# Fitting a nanobody to a coil containing protein

A lone phenylalanine, set on a helix among mostly charged residues, marks the binding site on this target, a coil containing protein from unclassified Caudoviricetes. The binder is a 124-residue nanobody. Every structure and binding outcome here comes from computation, not experiment.

Target sequence: MNTKERIKEAVKAGVKIRSIADKAEVSYYRISSVVNPASYKSETKFDRFEEARINEALDNIKNAI

Starting nanobody: QVQLVESGGGLVQPGGSLRLSCVASGFSFSSYSRIFVGWFRQAPGKEREGLSLISTSSSGYTSYSDSVKGRFTISRDNAKNTVYLQMNSLKPEDTAVYYCVAEIRRSGQYYYYWGQGTQVTVSS

Here is the predicted structure of the unmutated complex.
């Protein structure tokens, strides 16, 4: 499952966008654009380091549940 | 200051293996809560491609690009300030300069440090 799919699945399961953004230190706007793509003009693309921070954050959130 | 030095490159036949090392100096993997270290490569005339990252934290997070997943394995030895890339099943399209890269969080900002690169050539 790629990073964008992981974000969408976490939010569907009740994880707040703010929680992902804060833990990964990636802007709220960039995370929100994955969940609500119709509200944005262009597709967000994460670089390798942003992906690593997001996936690590999601792993940590999952383990804390 | 901060330096990353790659080693282990060279000439290898298709199907062969190489192990790259990246030794960091000027900082310790243990000194920061958020360090990602990994590997990028660049072939002549192509854009730089990210291959793999590893977290130096206790999480041990790793990632791989689809082009190398299953063939390359990243690992680390924090005591030696070193990250490794084990490259198996090498193909001619793996020919490139391989760069070690570190993302370090300092004073609320992210800093990126690049090594000078090591050449890998896969050819008969």
């Amino acid at each position: 499952m790629n990073t964008k799919e992981r974000i969408k699945e976490a939010v569907k399961a009740g994880v707040k966008i703010r929680s992902i953004a804060d833990k990964a230190e990636v802007s709220y706007y960039r995370i929100s654009s994955v969940v609500n793509p119709a509200s944005y003009k262009s597709e967000t693309k994460f670089d390798r380091f942003e992906e690593a921070r997001i996936n690590e954050a999601l792993d940590n959130i999952k383990n804390a549940i | 200051q901060v330096q990353l030095v790659e080693s282990g490159g060279g000439l290898v036949q298709p199907g062969g293996s190489l192990r790259l090392s990246c030794v960091a100096s000027g900082f310790s993997f243990s000194s920061y809560s958020r360090i990602f270290v990994g590997w990028f490569r660049q072939a002549p005339g192509k854009e730089r491609e990210g291959l793999s990252l590893i977290s130096t934290s206790s999480s041990g997070y790793t990632s791989y690009s689809d082009s190398v997943k299953g063939r390359f394995t990243i690992s680390r030895d924090n005591a030696k300030n070193t990250v490794y890339l084990q490259m198996n099943s090498l193909k001619p399209e793996d020919t490139a300069v391989y760069y070690c890269v570190a993302e370090i969080r300092r004073s609320g900002q992210y800093y990126y440090y690049w090594g000078q690169g090591t050449q890998v050539t896969v050819s008969s």

Numbering runs sequentially along each chain, without an antibody scheme. All substitutions are in the binder, and each mutant is compared with the working design, the best one so far.

## 1. R105Y

R105 in CDR3 lies against target E25 and forms a salt bridge with it. Does the R105Y mutant hold the target more tightly?

Seemingly not; its predicted grip loosens. Tyrosine only grazes E25, and binder R34 and Y110 lose hydrogen bonds. It probably gives up the charge pair without supplying useful packing in return.

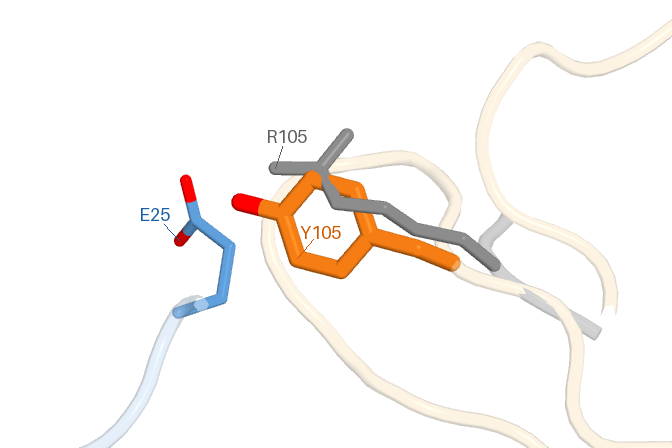
R105Y beside target E25, with the old side chain gray, the new one orange and target residues blue. These views use one predicted model apiece and draw its polar contacts as dashes; the description keeps to bonds found in a majority of the models.

## 2. R34K

R34 in CDR1 pairs with target E25, hydrogen-bonds to the backbone of target K23 and sits near the target's positive R53. Does R34K hurt binding?

No, predicted binding is essentially unchanged. Lysine pairs with target E56 instead and avoids R53, which may offset the lost bonds.

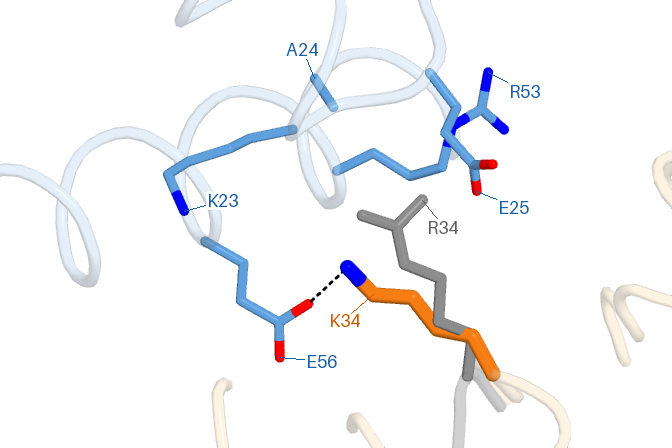
R34K with target K23, A24, E25, R53 and E56.

## 3. F36Y

F36 in CDR1 rests on target F49, A52, R53 and E56. Which way does affinity move with F36Y?

Computed affinity stays about level. The ring keeps its contacts and adds a hydrogen bond to E56, while binder S55 and S57 lose theirs, apparently an even trade.

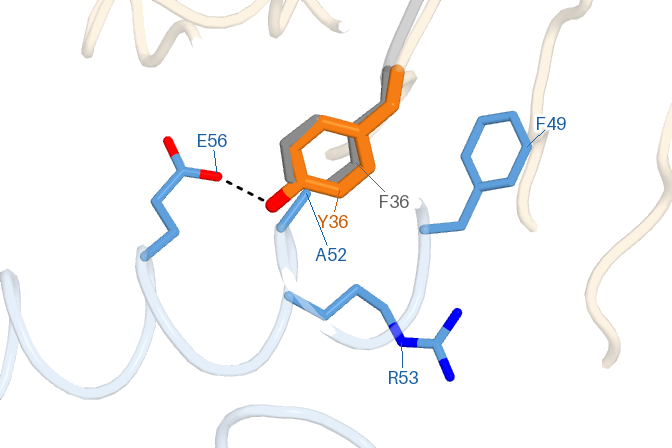
F36Y with target F49, A52, R53 and E56.

## 4. Y61N

Y61 in CDR2 covers target A52, N55 and E56, hydrogen-bonding to N55. Is Y61N a gain, a loss or a wash?

A predicted loss. Asparagine bonds to target D59, but the ring's packing disappears, as does binder S57's bond to E56. A small polar group seems a poor replacement for broad contact along the helix.

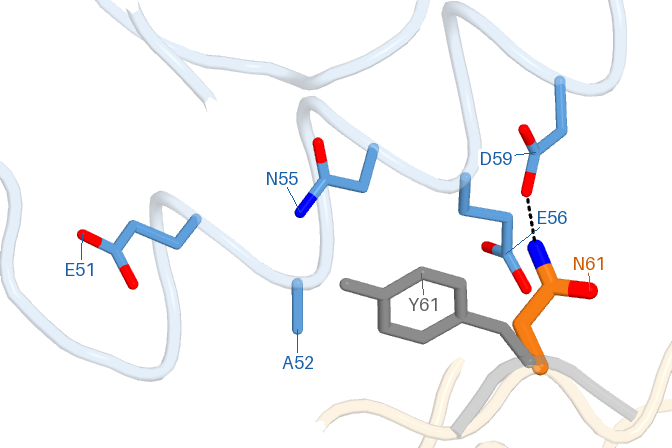
Y61N with target E51, A52, N55, E56 and D59.

## 5. S57R

S57 in CDR2 hydrogen-bonds to target E56. Could S57R cost the binder some grip?

No, the modelled grip stays much as before. Arginine forms a salt bridge with E56, so one polar link plausibly stands in for another.

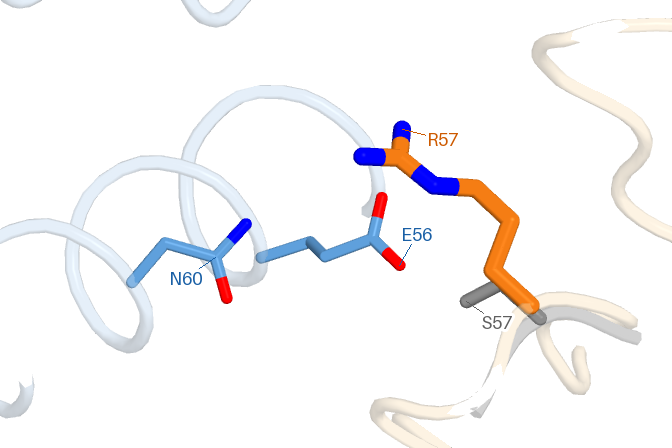
S57R with target E56 and N60.

## 6. R34K, R105S and Y112A

Binder R34 and R105 both pair with target E25, while Y112 in CDR3 touches target F49. Do R34K, R105S and Y112A together leave binding intact?

No, predicted binding is severely impaired. No reliable bound structure emerges, so contacts cannot explain the drop or assign blame. The starting nanobody remains the working design.

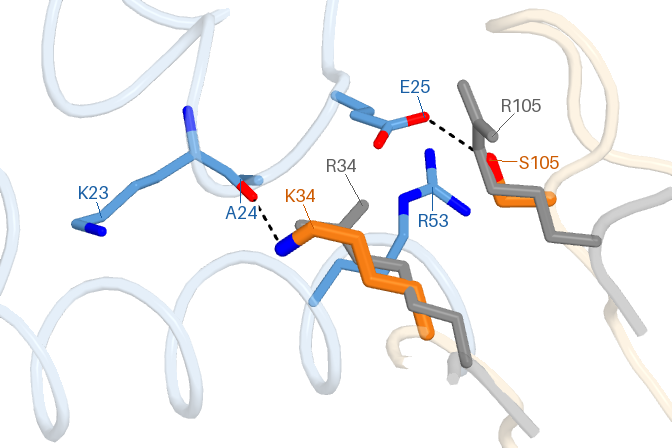
R34K and R105S with target K23, A24, E25 and R53.

## 7. Y112V

Binder Y112 leans on target F49. Does the Y112V mutant hold on more tightly?

Seemingly not; its computed grip stays similar. Valine still reaches F49, and binder R34 gains a salt bridge with target E56. A smaller hydrophobic side chain appears sufficient here.

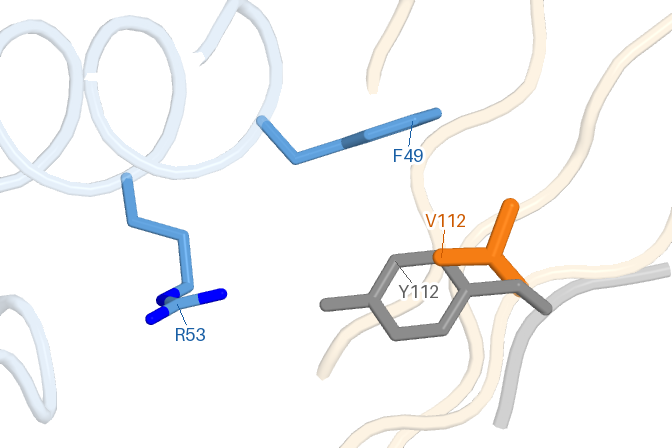
Y112V with target F49 and R53.

## 8. Y110P

Y110 in CDR3 lies across target E25 and R53, hydrogen-bonding to E25. Does Y110P hurt binding?

No, modelled binding hardly changes. Proline makes no lasting contact, but binder R34 now packs and pairs with target E56, which may compensate in this design.

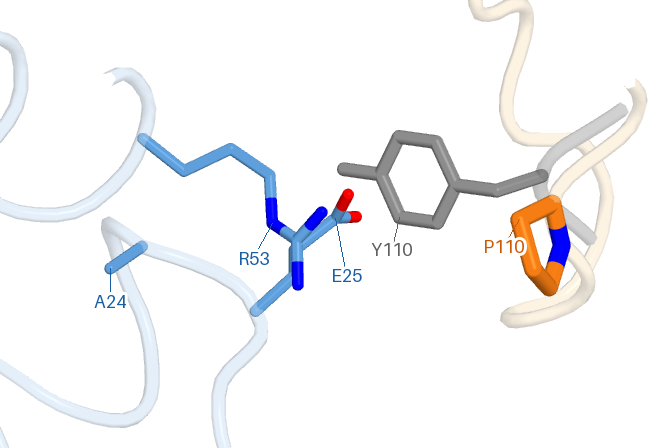
Y110P with target A24, E25 and R53.

## 9. L53I, S59F and Y110W

In CDR2, L53 touches target R48 and F49, and S59 bonds to target E56; binder Y110 covers target E25 and R53. Where does affinity go with L53I, S59F and Y110W?

Nowhere much, by prediction. Isoleucine adds contact with target A52, phenylalanine trades E56 for target D59 and N60, and tryptophan keeps tyrosine's packing without its hydrogen bond. Gains and losses may cancel.

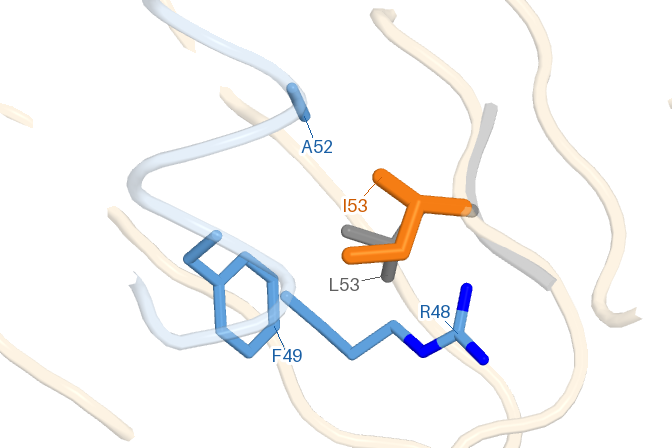
L53I with target R48, F49 and A52.

## 10. S33R

S33 in CDR1 has no stable contact with the target. A quick check on S33R: gain, loss or wash?

A predicted gain, and this mutant becomes the working design. Arginine forms a salt bridge with target E25, while neighbouring binder R34 engages target E56. The added positive charge likely suits these acidic residues.

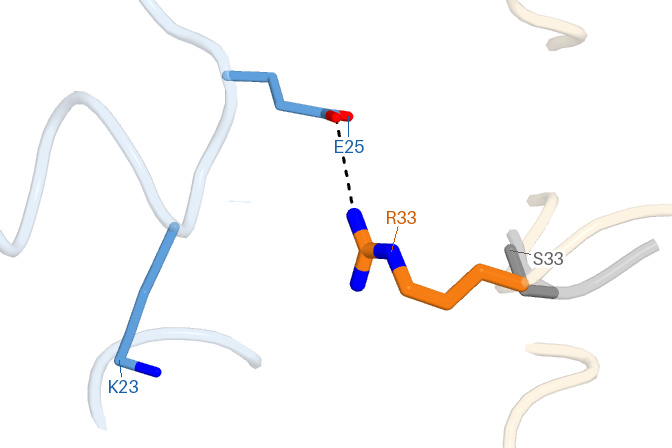
S33R with target K23 and E25.

## 11. S55Y

S55 in CDR2 hydrogen-bonds to target E56. Could S55Y cost some grip?

Yes, the predicted grip loosens sharply. The mutant cannot be placed on the target with confidence, so its contacts are unknown. Tyrosine may simply be too bulky for the space serine occupies.

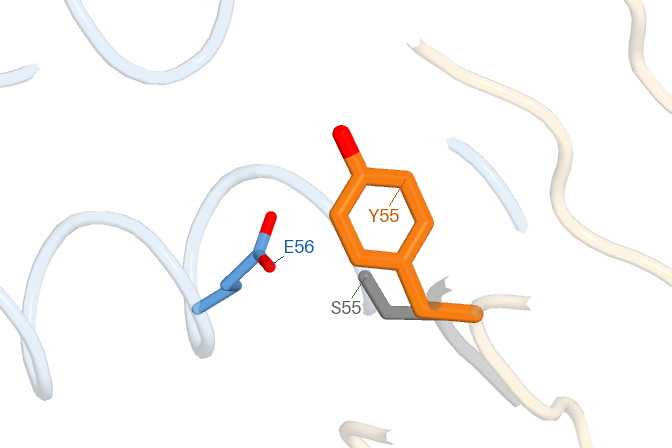
S55Y with target E56.

## 12. F36I

Binder F36 sits against target F49, A52, R53 and E56. Does F36I leave binding intact?

Yes, and computed binding improves, so F36I joins S33R in the working design. Isoleucine keeps the contacts with F49, A52 and R53 but leaves E56. Withdrawing a nonpolar ring from that carboxylate may help, though the contacts alone do not settle it.

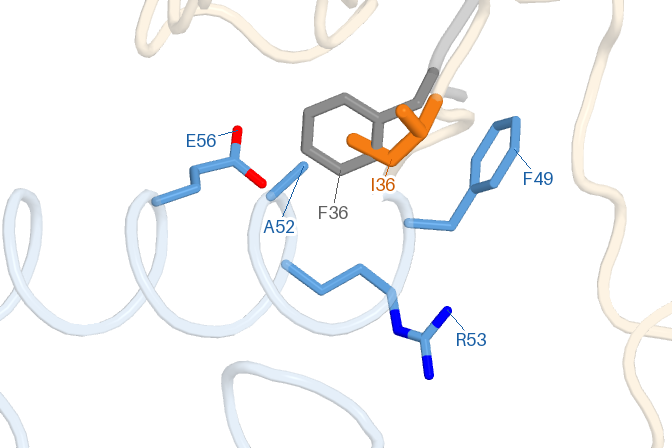
F36I with target F49, A52, R53 and E56.

## 13. S57N, E103Q and Y110W

Binder S57 bonds to target E56, and E103 in CDR3 touches target F49 and pairs with target R53. Binder Y110 now hydrogen-bonds to the target's R53 and E25 backbone. Does a mutant with S57N, E103Q and Y110W hold on more tightly?

Seemingly not; its modelled grip is far weaker. Asparagine loses E56, glutamine reduces the salt bridge to a hydrogen bond, and tryptophan packs without bonding. Any of these polar losses could contribute.

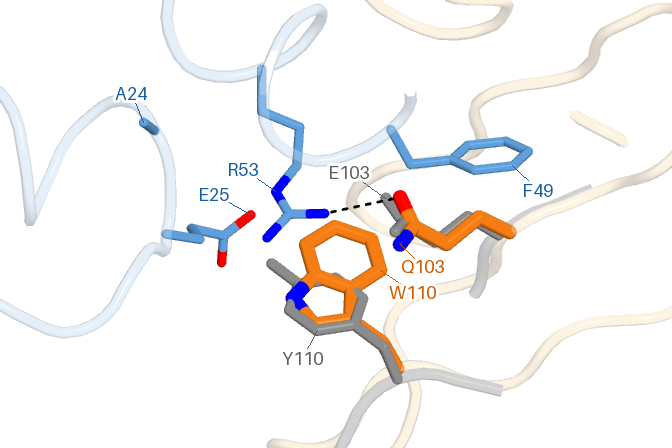
Y110W and E103Q with target A24, E25, F49 and R53.

## 14. R33S, T56S and Y110P

Binder R33 pairs with target E25, T56 in CDR2 has no regular partner, and binder Y110 bonds to target E25 and R53. Do R33S, T56S and Y110P hurt binding?

Yes, predicted binding suffers badly. None of the new residues keeps hold of the target. Undoing S33R while also removing the tyrosine probably leaves E25 poorly engaged, though their shares cannot be separated.

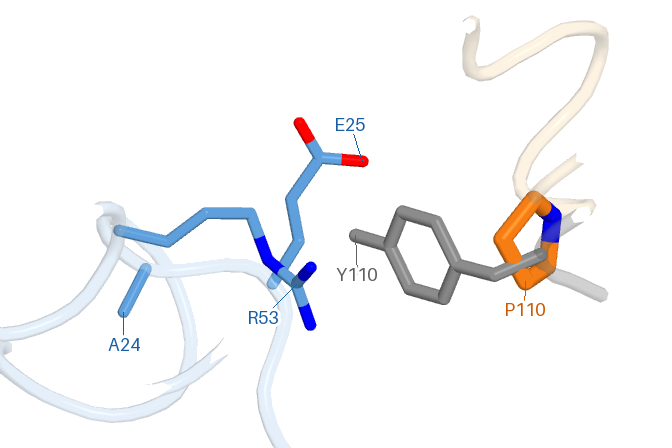
Y110P with target A24, E25 and R53.

## 15. L53Q

Binder L53 nestles against target R48 and F49. Which direction does affinity take with L53Q?

Steeply downward, by prediction, and no dependable bound arrangement is found. A polar amide likely suits the F49 ring much less well than leucine or isoleucine does.

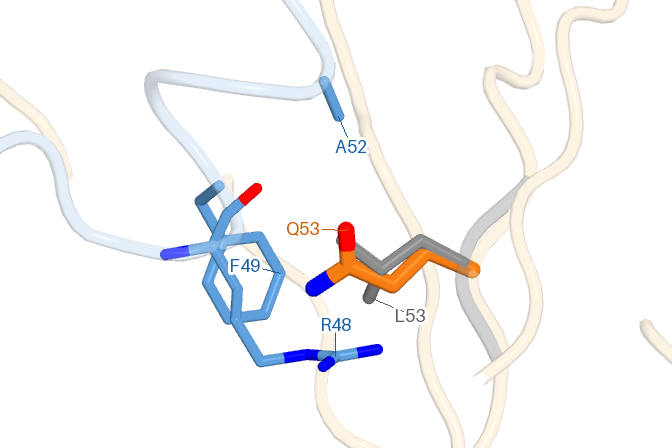
L53Q laid onto the earlier design's pose, with target R48, F49 and A52.

## 16. Y110I

Binder Y110 bonds to the backbone of target E25, and both bonds to and rests on target R53. Is Y110I a gain, a loss or a wash?

A computed loss. Isoleucine merely brushes both residues, and its side chain cannot hydrogen-bond. The tyrosine seems to matter more now than when Y110P was tolerated, perhaps because its bonding has shifted.

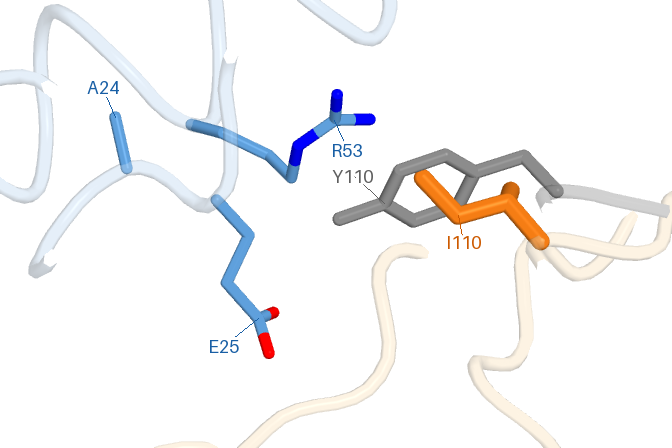
Y110I with target A24, E25 and R53.

## 17. Y110V

The working design still has Y110 spanning target E25 and R53. Could Y110V cost some grip?

Yes, the grip is expected to loosen. Valine makes no steady contact, and binder R105 ends up near the like-charged R53. Again, a short nonpolar side chain seems unable to replace the tyrosine in this design.

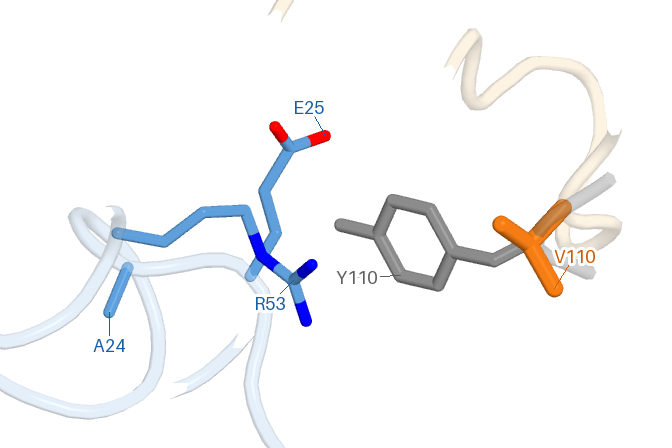
Y110V with target A24, E25 and R53.

## 18. V101A, R105I and Q109R

In CDR3, V101 touches target F49, R105 pairs with target E25, and Q109 has no lasting contact. Do V101A, R105I and Q109R leave binding intact?

Yes, and predicted binding improves, so all three enter the working design. Isoleucine packs against target E25 and R53, alanine scarcely reaches F49, and the new arginine finds no steady partner. Replacing a positive charge near R53 with close packing, which R105Y lacked, may help, but no mutant isolates that effect.

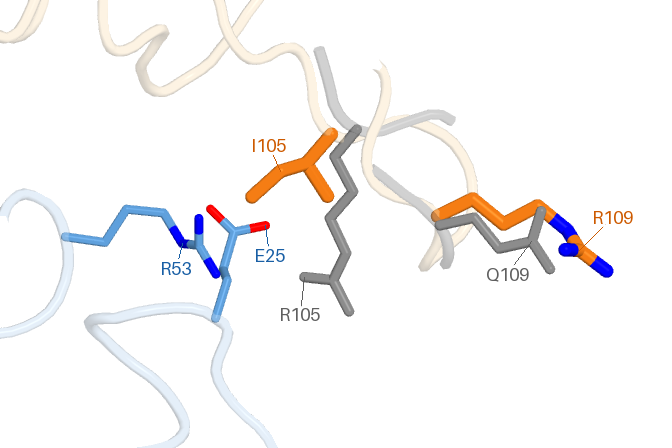
R105I and Q109R with target E25 and R53.

## 19. S57L

Binder S57 still hydrogen-bonds to target E56. Does the S57L mutant hold the target more tightly?

Seemingly not; its predicted grip loosens greatly. Leucine touches E56 without bonding, and binder R33 loses a hydrogen bond to the backbone of target K23. Since arginine was tolerated here, lost polarity is a likelier cause than size.

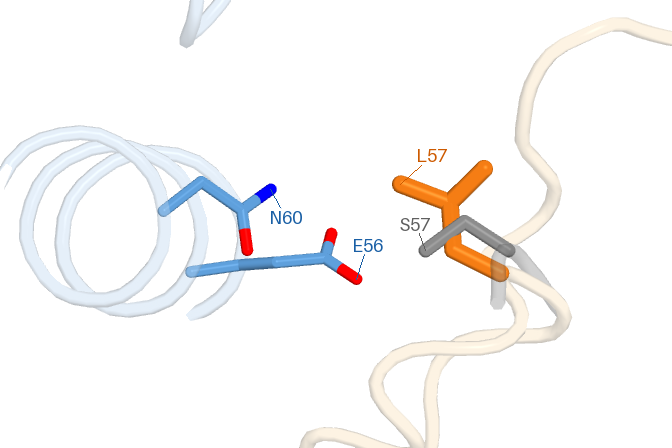
S57L with target E56 and N60.

## What this target wants

The best design is mutant 18, carrying S33R, F36I, V101A, R105I and Q109R. It is predicted to bind far better than the starting nanobody, through a confidently modelled interface.

Final sequence: QVQLVESGGGLVQPGGSLRLSCVASGFSFSSYRRIIVGWFRQAPGKEREGLSLISTSSSGYTSYSDSVKGRFTISRDNAKNTVYLQMNSLKPEDTAVYYCAAEIIRSGRYYYYWGQGTQVTVSS

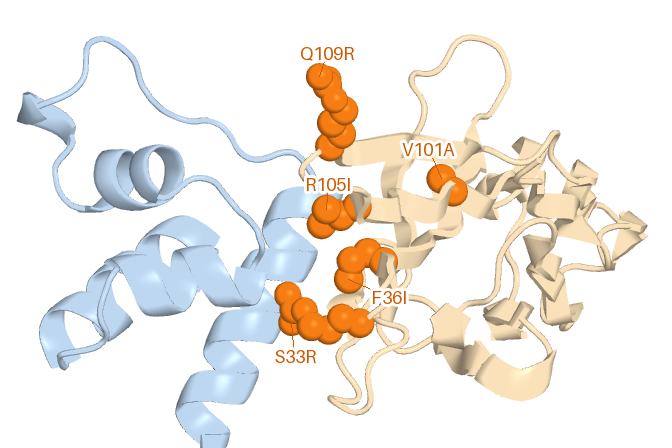
The final complex, with the target pale blue, the binder pale orange and side chains that differ from the start as orange spheres.

The predictions favor a hydrophobic cradle around target F49, built from binder I36, F40, L53 and Y112, with Y61 extending the contact along the helix. Not all of it needs to be aromatic: isoleucine outperforms phenylalanine at 36, and valine is tolerated at 112.

Around that core, they favor complementary polar groups. Binder R33 and R34 meet target E25, while R34 and the serines at 55, 57 and 59 meet target E56. Binder E103 pairs with target R53, and binder I105 and Y110 span the target's E25 and R53.

In the binder, the predictions argue against a polar residue at 53, a bulky ring at 55, a nonpolar side chain at 57, asparagine at 61 and tyrosine at 105. Once R33 and I36 are in place, they also disfavor trading Y110 for a short hydrophobic side chain.